Mutating a minibinder against an AraC/XylS-type helix-turn-helix protein

The target is a Bacteroidota protein containing an AraC/XylS-type helix-turn-helix domain, and the sequence here may be just one domain of it.

Target sequence: MKPPKIQSNREKTLSVQQYILDNLEDPRLGGLRELSERFYITAKTLNRVFKKEFHHTIPQFIKERRLQQAYKLLSQEGKQVQEVAILIGYTTADSFSKAFKKKFGQLPGSLKRIP

Starting minibinder, 94 residues: ELEYLEKLAKRLRDNLIPDPEAKKEFSRLFDEFLEGARSGDKEKAEKYLEKIRKFLAKHFGKYFDEDDYDEDEFYPYPFTYALNYYYYNVIRPQ

The two are predicted to dock like this:
């Protein structure tokens, strides 16, 4: 009887990427350590293979997607900058604003709500 | 469910706060937040959430201001996201 087939590190990493996309708003998503445990792959190997496949490390990928979420919250729901910064995991509006401007080319306070 | 948030808090404390007095302060702040959350005392939960946020800004500002933590297995974002989520989506609406 053949042993069960074990997922390769690449296969696990593809599953991690899909899991992040499907669970971005879930507070149990965690980060690199928690994902490495969930998918049975070391944090170092996971980040390395993920960066090769997707051109970002896992912390970078999650950060990018949450900044996209912030854009929607500001433009579509009219939430205040300080509230959005907190909702996506920043401790201060200033740190959030710097990251937002770096990604989108403008400060979060410059967005208008889109009806 | 707060169990996962407690797991993340423990990891942050154990892996990212080297100073024993700072660990003790973080634990005190988080325990008070949990007590408020579990008892339905929204004012207490919010008060201690703000104190935790200030603690994190003081101790981990560089993690939020710098761009490259791609080799760090432990960093504060998983905890801060989960903390704010549970307050604003689970505790506050009650």
């Amino acid at each position: 009887m053949k042993p069960p087939k074990i997922q390769s590190n690449r296969e696990k990493t593809l599953s991690v990427q899909q899991y992040i996309l499907d669970n971005l708003e879930d507070p149990r998503l965690g980060g690199l350590r928690e994902l490495s445990e969930r998918f049975y792959i070391t944090a170092k190997t996971l980040n390395r293979v993920f960066k090769k496949e997707f051109h970002h490390t896992i912390p970078q990928f999650i950060k990018e997607r949450r900044l996209q979420q912030a854009y929607k919250l500001l433009s579509q729901e009219g939430k205040q900058v300080q509230e959005v910064a907190i909702l996506i995991g920043y401790t201060t509006a200033d740190s959030f604003s710097k990251a937002f401007k770096k990604k989108f080319g403008q400060l979060p306070g410059s967005l208008k709500r889109i009806p | 469910e707060l169990e996962y948030l407690e797991k993340l808090a423990k990891r942050l404390r154990d892996n990212l706060i080297p100073d024993p007095e700072a660990k003790k302060e973080f634990s005190r702040l988080f325990d008070e937040f949990l007590e408020g959350a579990r008892s339905g005392d929204k004012e207490k939960a919010e008060k201690y959430l703000e104190k935790i946020r200030k603690f994190l800004a003081k101790h981990f500002g560089k993690y939020f201001d710098e761009d490259d933590y791609d080799e760090d297995e432990f960093y504060p974002y998983p905890f801060t996201y989960a903390l704010n989520y549970y307050y604003y989506n689970v505790i506050r609406p009650q």

The site spans helices and loops. It includes a charged helical face (target R33, E34 and E37), the loop around target P27, and a partly hydrophobic stretch from target I86 to T91. All structures here are predicted, and every binding outcome is computed from their interfaces rather than measured.

Mutations are always in the binder. Each trial is made from, and compared with, the working design, meaning the best so far.

1. Does Y63I/Y85W compromise recognition of the target? Result: No, predicted recognition is about the same. Position 63 in helix 3 makes no lasting contact with either side chain. In helix 4, tryptophan rests against target P27 as tyrosine did, and either flat ring suits a proline. The starting sequence remains the working design.

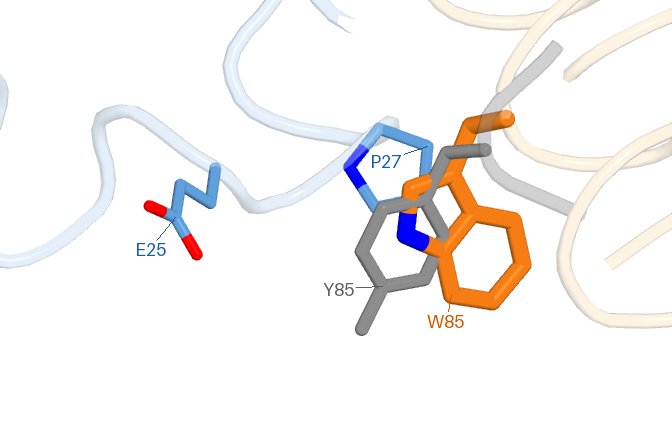
Y85W near target E25 and P27, with the old side chain gray, the new one orange and target residues blue. The close-ups each come from a single predicted structure, whose polar contacts are dashed; only those that persist from model to model count as bonds in the text.

2. Should R11L/D68L go into the affinity-maturation round? Result: No; it is predicted to undermine binding severely. Binder R11 in helix 1 forms salt bridges with target E34 and E37, despite lying near the positive target R33. Leucine cannot pair with these acids, a plausible cost, although the change at loop position 68, which has no stable contact, may also matter. The variant cannot be placed reliably on the target.

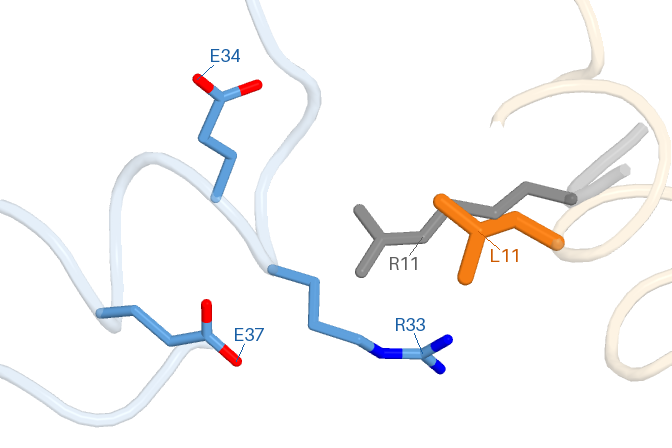
R11L with target R33, E34 and E37.

3. With F74M/Y81F, is binding to the target tightened or loosened? Result: Loosened, according to the prediction. Binder F74 in the loop lies against target R33, which methionine only grazes, and binder E73 also loses its salt bridge to that arginine. In helix 4, F81 keeps the tyrosine's contacts with target E25, P27, R66, I88 and G89. This suggests that an aromatic ring helps hold the arginine, though neither mutation is tested alone.

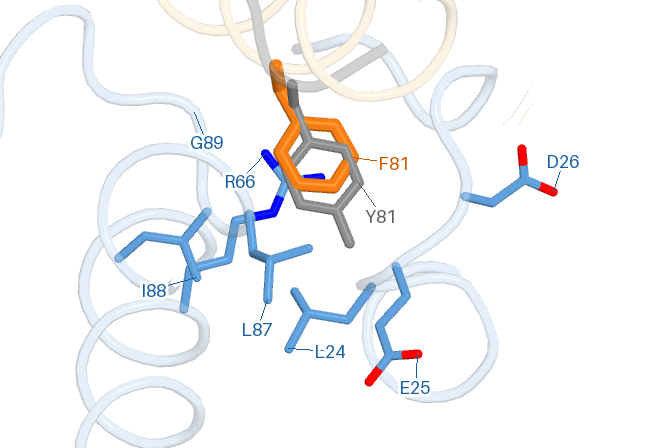
Y81F with target residues including E25, R66, I88 and G89.

4. Does E73K/T80S compromise recognition of the target? Result: Yes, predicted recognition is badly compromised. Binder E73 in the loop touches target A43 and pairs with target R33. Lysine, which shares the arginine's charge, holds neither contact. In helix 4, serine preserves threonine's hydrogen bond to the backbone of target G89. Charge reversal is the more visible explanation, but serine may contribute.

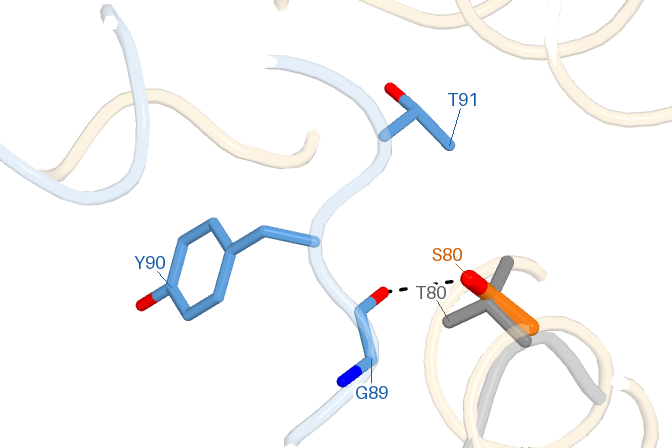
T80S beside target G89, Y90 and T91.

5. Should T80S/Y86R go into the affinity-maturation round? Result: No; modelled binding suffers greatly. No dependable bound arrangement emerges. Binder T80 loses a methyl group beside target G89, while binder Y86, also in helix 4, has no stable target contact to lose. Replacing its ring with a charge might disturb the binder's own fold.

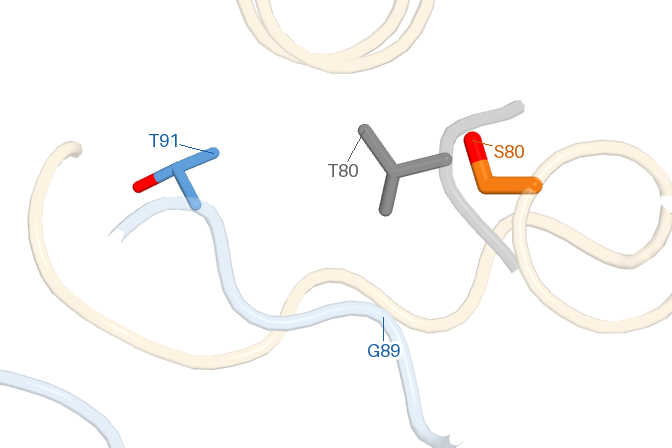
T80S near target G89 and T91.

6. With R53K/A57S, is binding tightened or loosened? Result: Greatly loosened in the prediction. In helix 3, binder R53 leans on target I86, and binder A57 just brushes target T91 and T92. Lysine keeps the charge but lacks arginine's flat tip, and serine adds polarity. Either could matter, but the variant's position is too uncertain to tell.

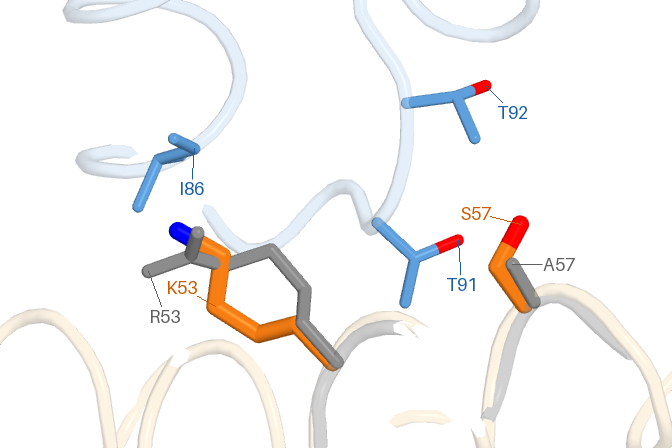
R53K/A57S laid onto the earlier design's pose, near target I86, T91 and T92.

7. Does Y75L/Y85W compromise recognition of the target? Result: No, predicted recognition improves. In the loop, leucine keeps tyrosine's contact with target P59 and gives up target G31, while binder W85 still covers target P27. A compact hydrophobic side chain may suit target P59 better. Y85W brought no gain alongside Y63I, which hints at leucine without isolating it. Both mutations enter the working design.

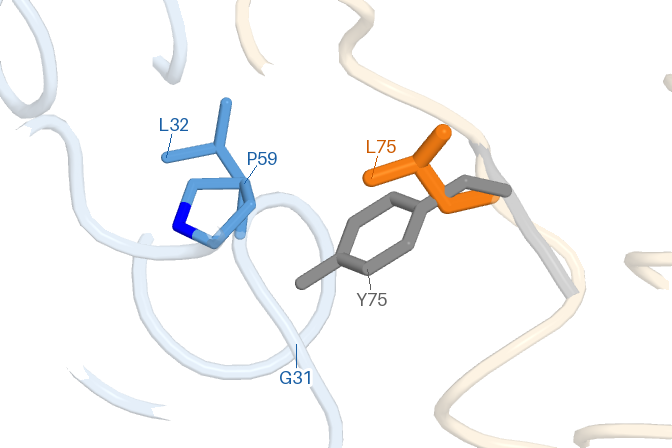
Y75L with target G31, L32 and P59.

8. Should E32G/T80S go into the affinity-maturation round? Result: No; it seems to undermine predicted binding. Position 32 in helix 2 has no lasting target contact, and binder S80 still bonds to target G89. New contacts form at target Q60 and K63, but helix 1 loses its salt bridges to target E37 and its packing against target E34. Glycine may loosen helix 2 and so shift its neighbor.

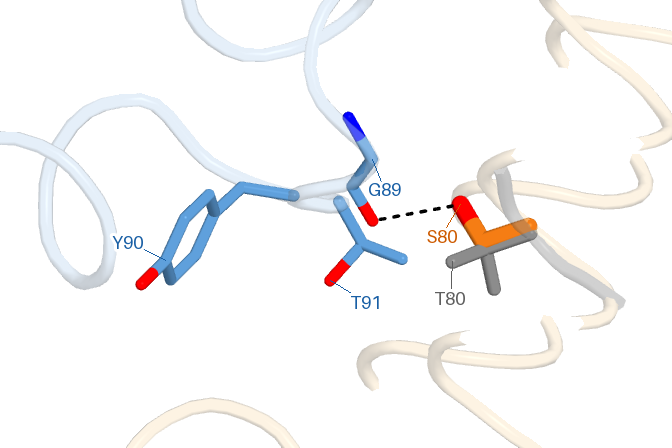
T80S with target G89, Y90 and T91.

9. With Y4H/P78R, is binding tightened or loosened? Result: Seemingly neither, in the model. In helix 1, histidine stays against target R28 but moves the hydrogen bond from that residue's backbone to that of target P27. In helix 4, arginine keeps proline's contact with target G30 and adds a salt bridge to target E34. The binder shifts and helix 1 lets go of target E37, so gains and losses may cancel. Neither mutation is kept.

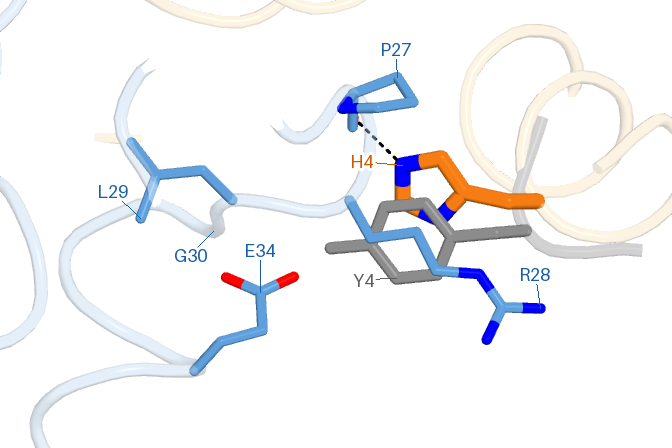
Y4H with target P27, R28, L29, G30 and E34.

10. Does P20E/T80S compromise recognition of the target? Result: Yes, severely, as modelled. The complex has no well-defined arrangement. Binder P20 in helix 2 makes no stable target contact, so any effect there is probably structural. Serine again replaces the threonine bonded to target G89, and the contacts do not explain the size of the drop.

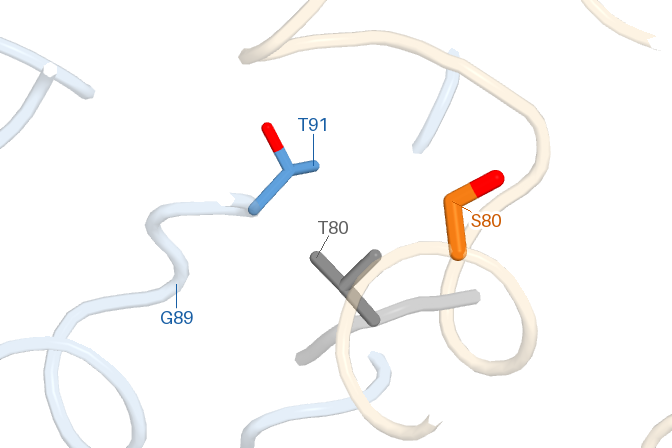
T80S beside target G89 and T91.

11. Should Y4H/T80S go into the affinity-maturation round? Result: No; predicted binding falls sharply. Both positions hydrogen-bond to target backbone in the working design, at target R28 and G89 respectively, but the variant finds no reliable placement. Y4H was tolerated with P78R, whereas every pairing with T80S has lost ground. Suspicion therefore falls on threonine's missing methyl, which may help orient the hydroxyl.

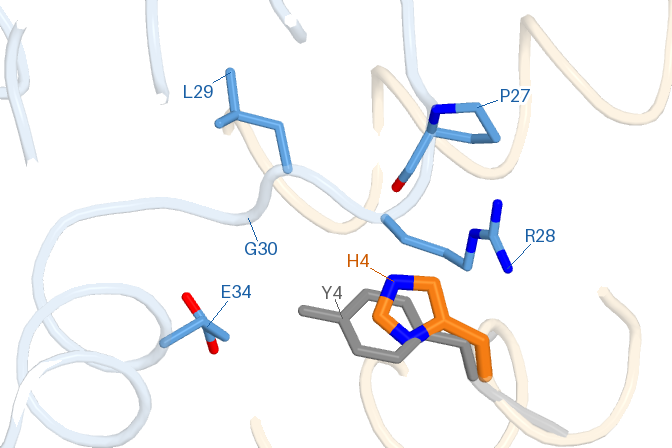
Y4H laid onto the earlier design's pose, near target P27, R28 and E34.

12. With D65E/W85Y, is binding tightened or loosened? Result: Much loosened, by the look of the model. Binder D65 in helix 3 hydrogen-bonds to target S95. The longer glutamate merely touches that serine and reaches target K98 for a salt bridge, while binder Y85 keeps the contact with target P27. The lost hydrogen bond or the smaller ring may be responsible. A new salt bridge does not guarantee a better design.

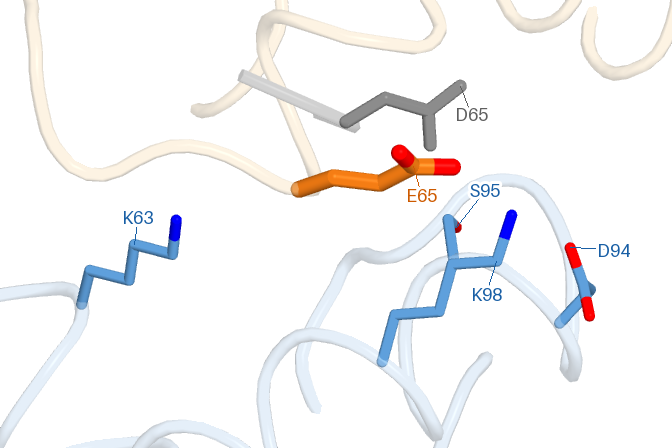
D65E with target K63, D94, S95 and K98.

13. Does D65E/N84R compromise recognition of the target? Result: Yes, predicted recognition is heavily compromised. Binder N84 in helix 4 rests on target I86 and hydrogen-bonds to the backbone of target I86 and Y90. Arginine is probably too long for that close fit. However, D65E also appeared in the previous setback, and the variant docks too uncertainly to separate them.

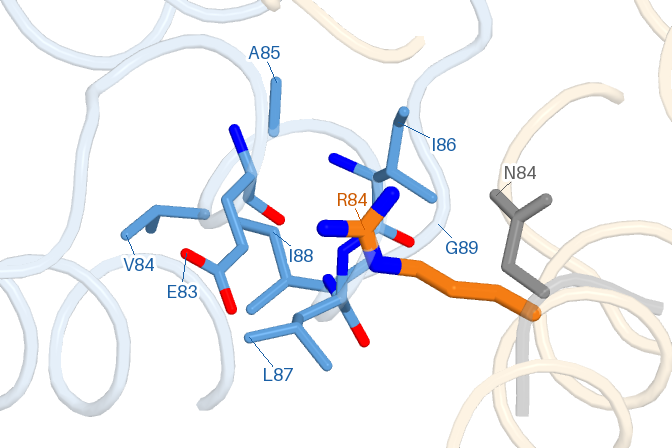
N84R laid onto the earlier design's pose, along target E83 to G89.

14. Should F64W/Y81K go into the affinity-maturation round? Result: No; expected binding drops steeply. Binder F64 in helix 3 sits against target Y90 and T91, where tryptophan may be too bulky. Lysine removes the broad ring of binder Y81 and brings a positive charge toward target R66. Both explanations are tentative, since no trustworthy complex is predicted.

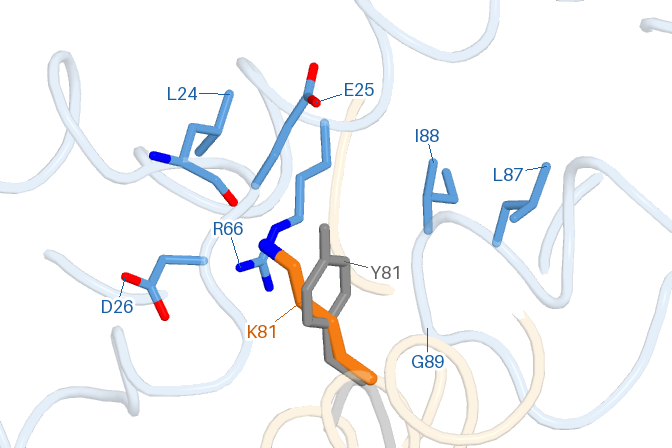
Y81K laid onto the earlier design's pose, near target E25, R66, I88 and G89.

15. With E71L/Y77H, is binding tightened or loosened? Result: Strongly loosened, by prediction. Leucine in the loop removes the salt bridge from binder E71 to target K51. Binder Y77 in helix 4 contacts target R66 and G89 and bonds to the backbone of target I88, whereas the shorter histidine only skims target G89. Contacts with target Y90, S95 and K102 also disappear, suggesting that the disturbance spreads.

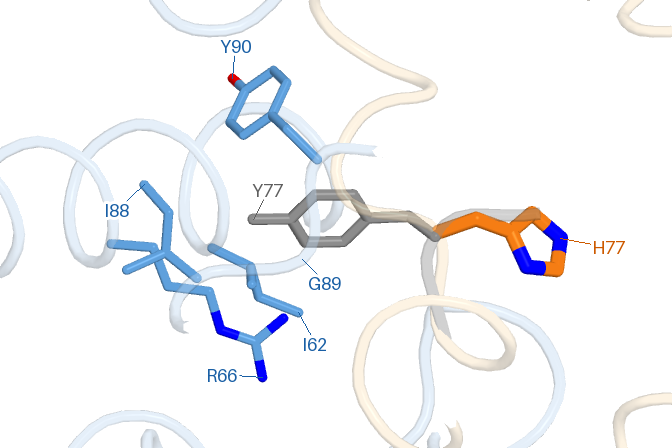
Y77H with target I62, R66, I88, G89 and Y90.

16. Does D65S/Y81E compromise recognition of the target? Result: Yes, modelled recognition is far poorer. Serine shortens and neutralizes the binder's partner for target S95. Glutamate replaces the ring at position 81 with a negative charge near target E25. No clear binding mode remains. Together with Y81K, this suggests that position 81 needs a ring more than either charge.

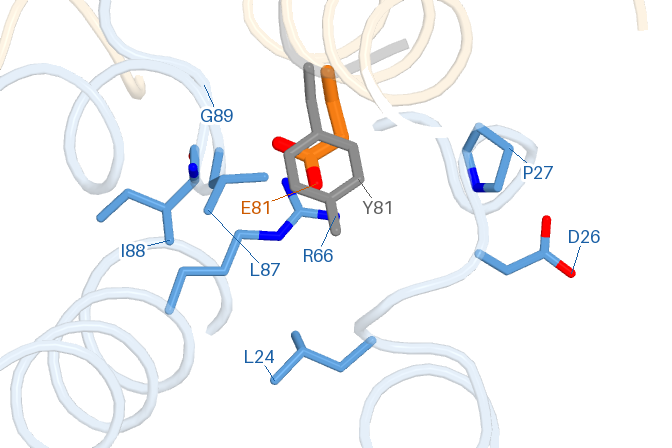
Y81E laid onto the earlier design's pose, near target P27, R66, I88 and G89.

17. Should E73I/A82T go into the affinity-maturation round? Result: No; predicted binding is much weaker. Isoleucine cannot reproduce the salt bridge from binder E73 to target R33. Threonine adds a branched side chain in helix 4, where binder A82 hardly reaches target P27. The variant's placement is unresolved, but the outcome, like that with E73K, fits a need for an acid at position 73.

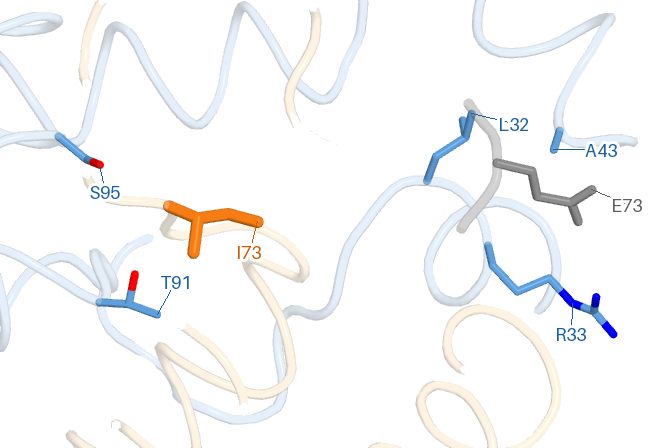
E73I laid onto the earlier design's pose, near target L32, R33 and A43.

18. With Y4H/E46L, is binding tightened or loosened? Result: Tightened, by the look of the model. Binder H4 again lies against target R28 and bonds to the backbone of target P27. Position 46 in helix 3 has no lasting contact before or after, yet binder R53 gains a hydrogen bond to the backbone of target T91, and binder Y87 now touches target I86. Leucine may steady helix 3, but its effect is not isolated from histidine's. Both mutations join the working design.

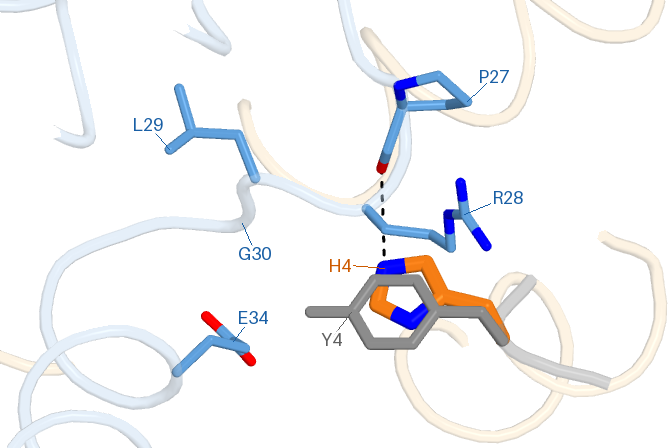
Y4H beside target P27, R28, L29, G30 and E34.

19. Does F64A/Y77L compromise recognition of the target? Result: Yes, predicted recognition declines sharply. Alanine keeps only a glancing contact with target Y90 and S95, where binder F64 sat against target Y90 and T91. Binder Y77 by now only brushes target I62 and R66, and leucine makes no stable contact. The loop also releases target K51, T57 and Q60, so these rings may help position it. The working design stands.

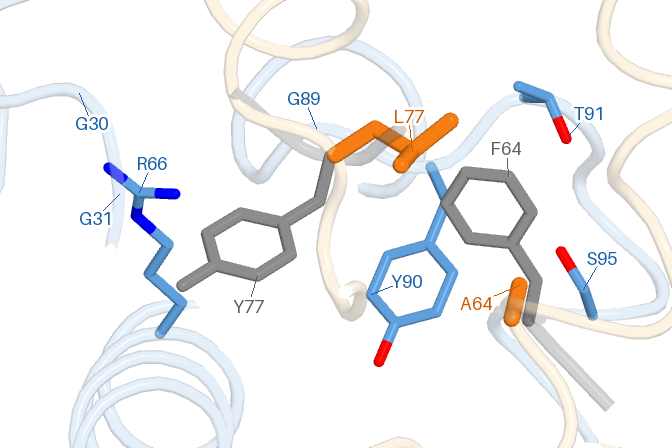
F64A/Y77L with target residues including R66, Y90, T91 and S95.

The best design overall carries Y4H/E46L/Y75L/Y85W. It has a confidently modelled interface and is predicted to bind better than the start.

Final sequence: ELEHLEKLAKRLRDNLIPDPEAKKEFSRLFDEFLEGARSGDKEKALKYLEKIRKFLAKHFGKYFDEDDYDEDEFLPYPFTYALNWYYYNVIRPQ

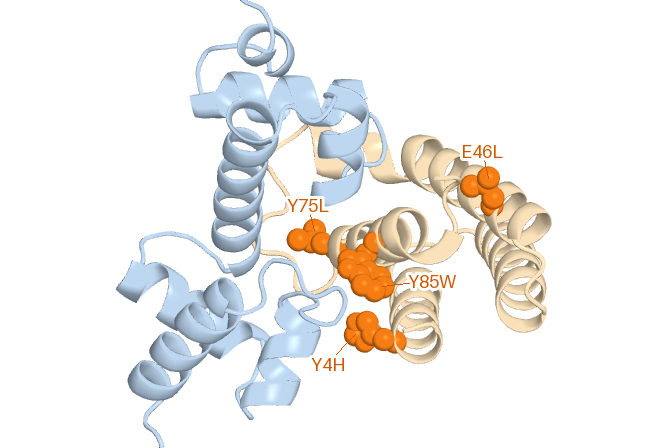
The final complex, with the target pale blue, the binder pale orange and side chains that differ from the start as orange spheres.

What does this target want from a binder? Because mutations came in pairs, individual preferences are inferences. The predictions favor complementary charges: binder K7 and R11 facing the acids around target E34 and E37, binder E73 facing target R33, and binder E71 facing target K51. They favor aromatic rings at binder F64 (against target Y90 and T91), F74 (target R33), Y77 (near target R66), Y81 (target P27, R66 and I88) and W85 (target P27), with leucine at binder position 75 against target P59.

Short polar side chains supply close hydrogen bonds, from binder D65 to target S95 and from binder T80 and N84 to the target backbone between I86 and Y90. Binder R53 is best retained, and H4 is favored in company with L46. The predictions argue against removing the acid at binder position 73, putting a charge at 81, resizing the ring at 64, or assuming that small swaps such as T80S and D65E are harmless.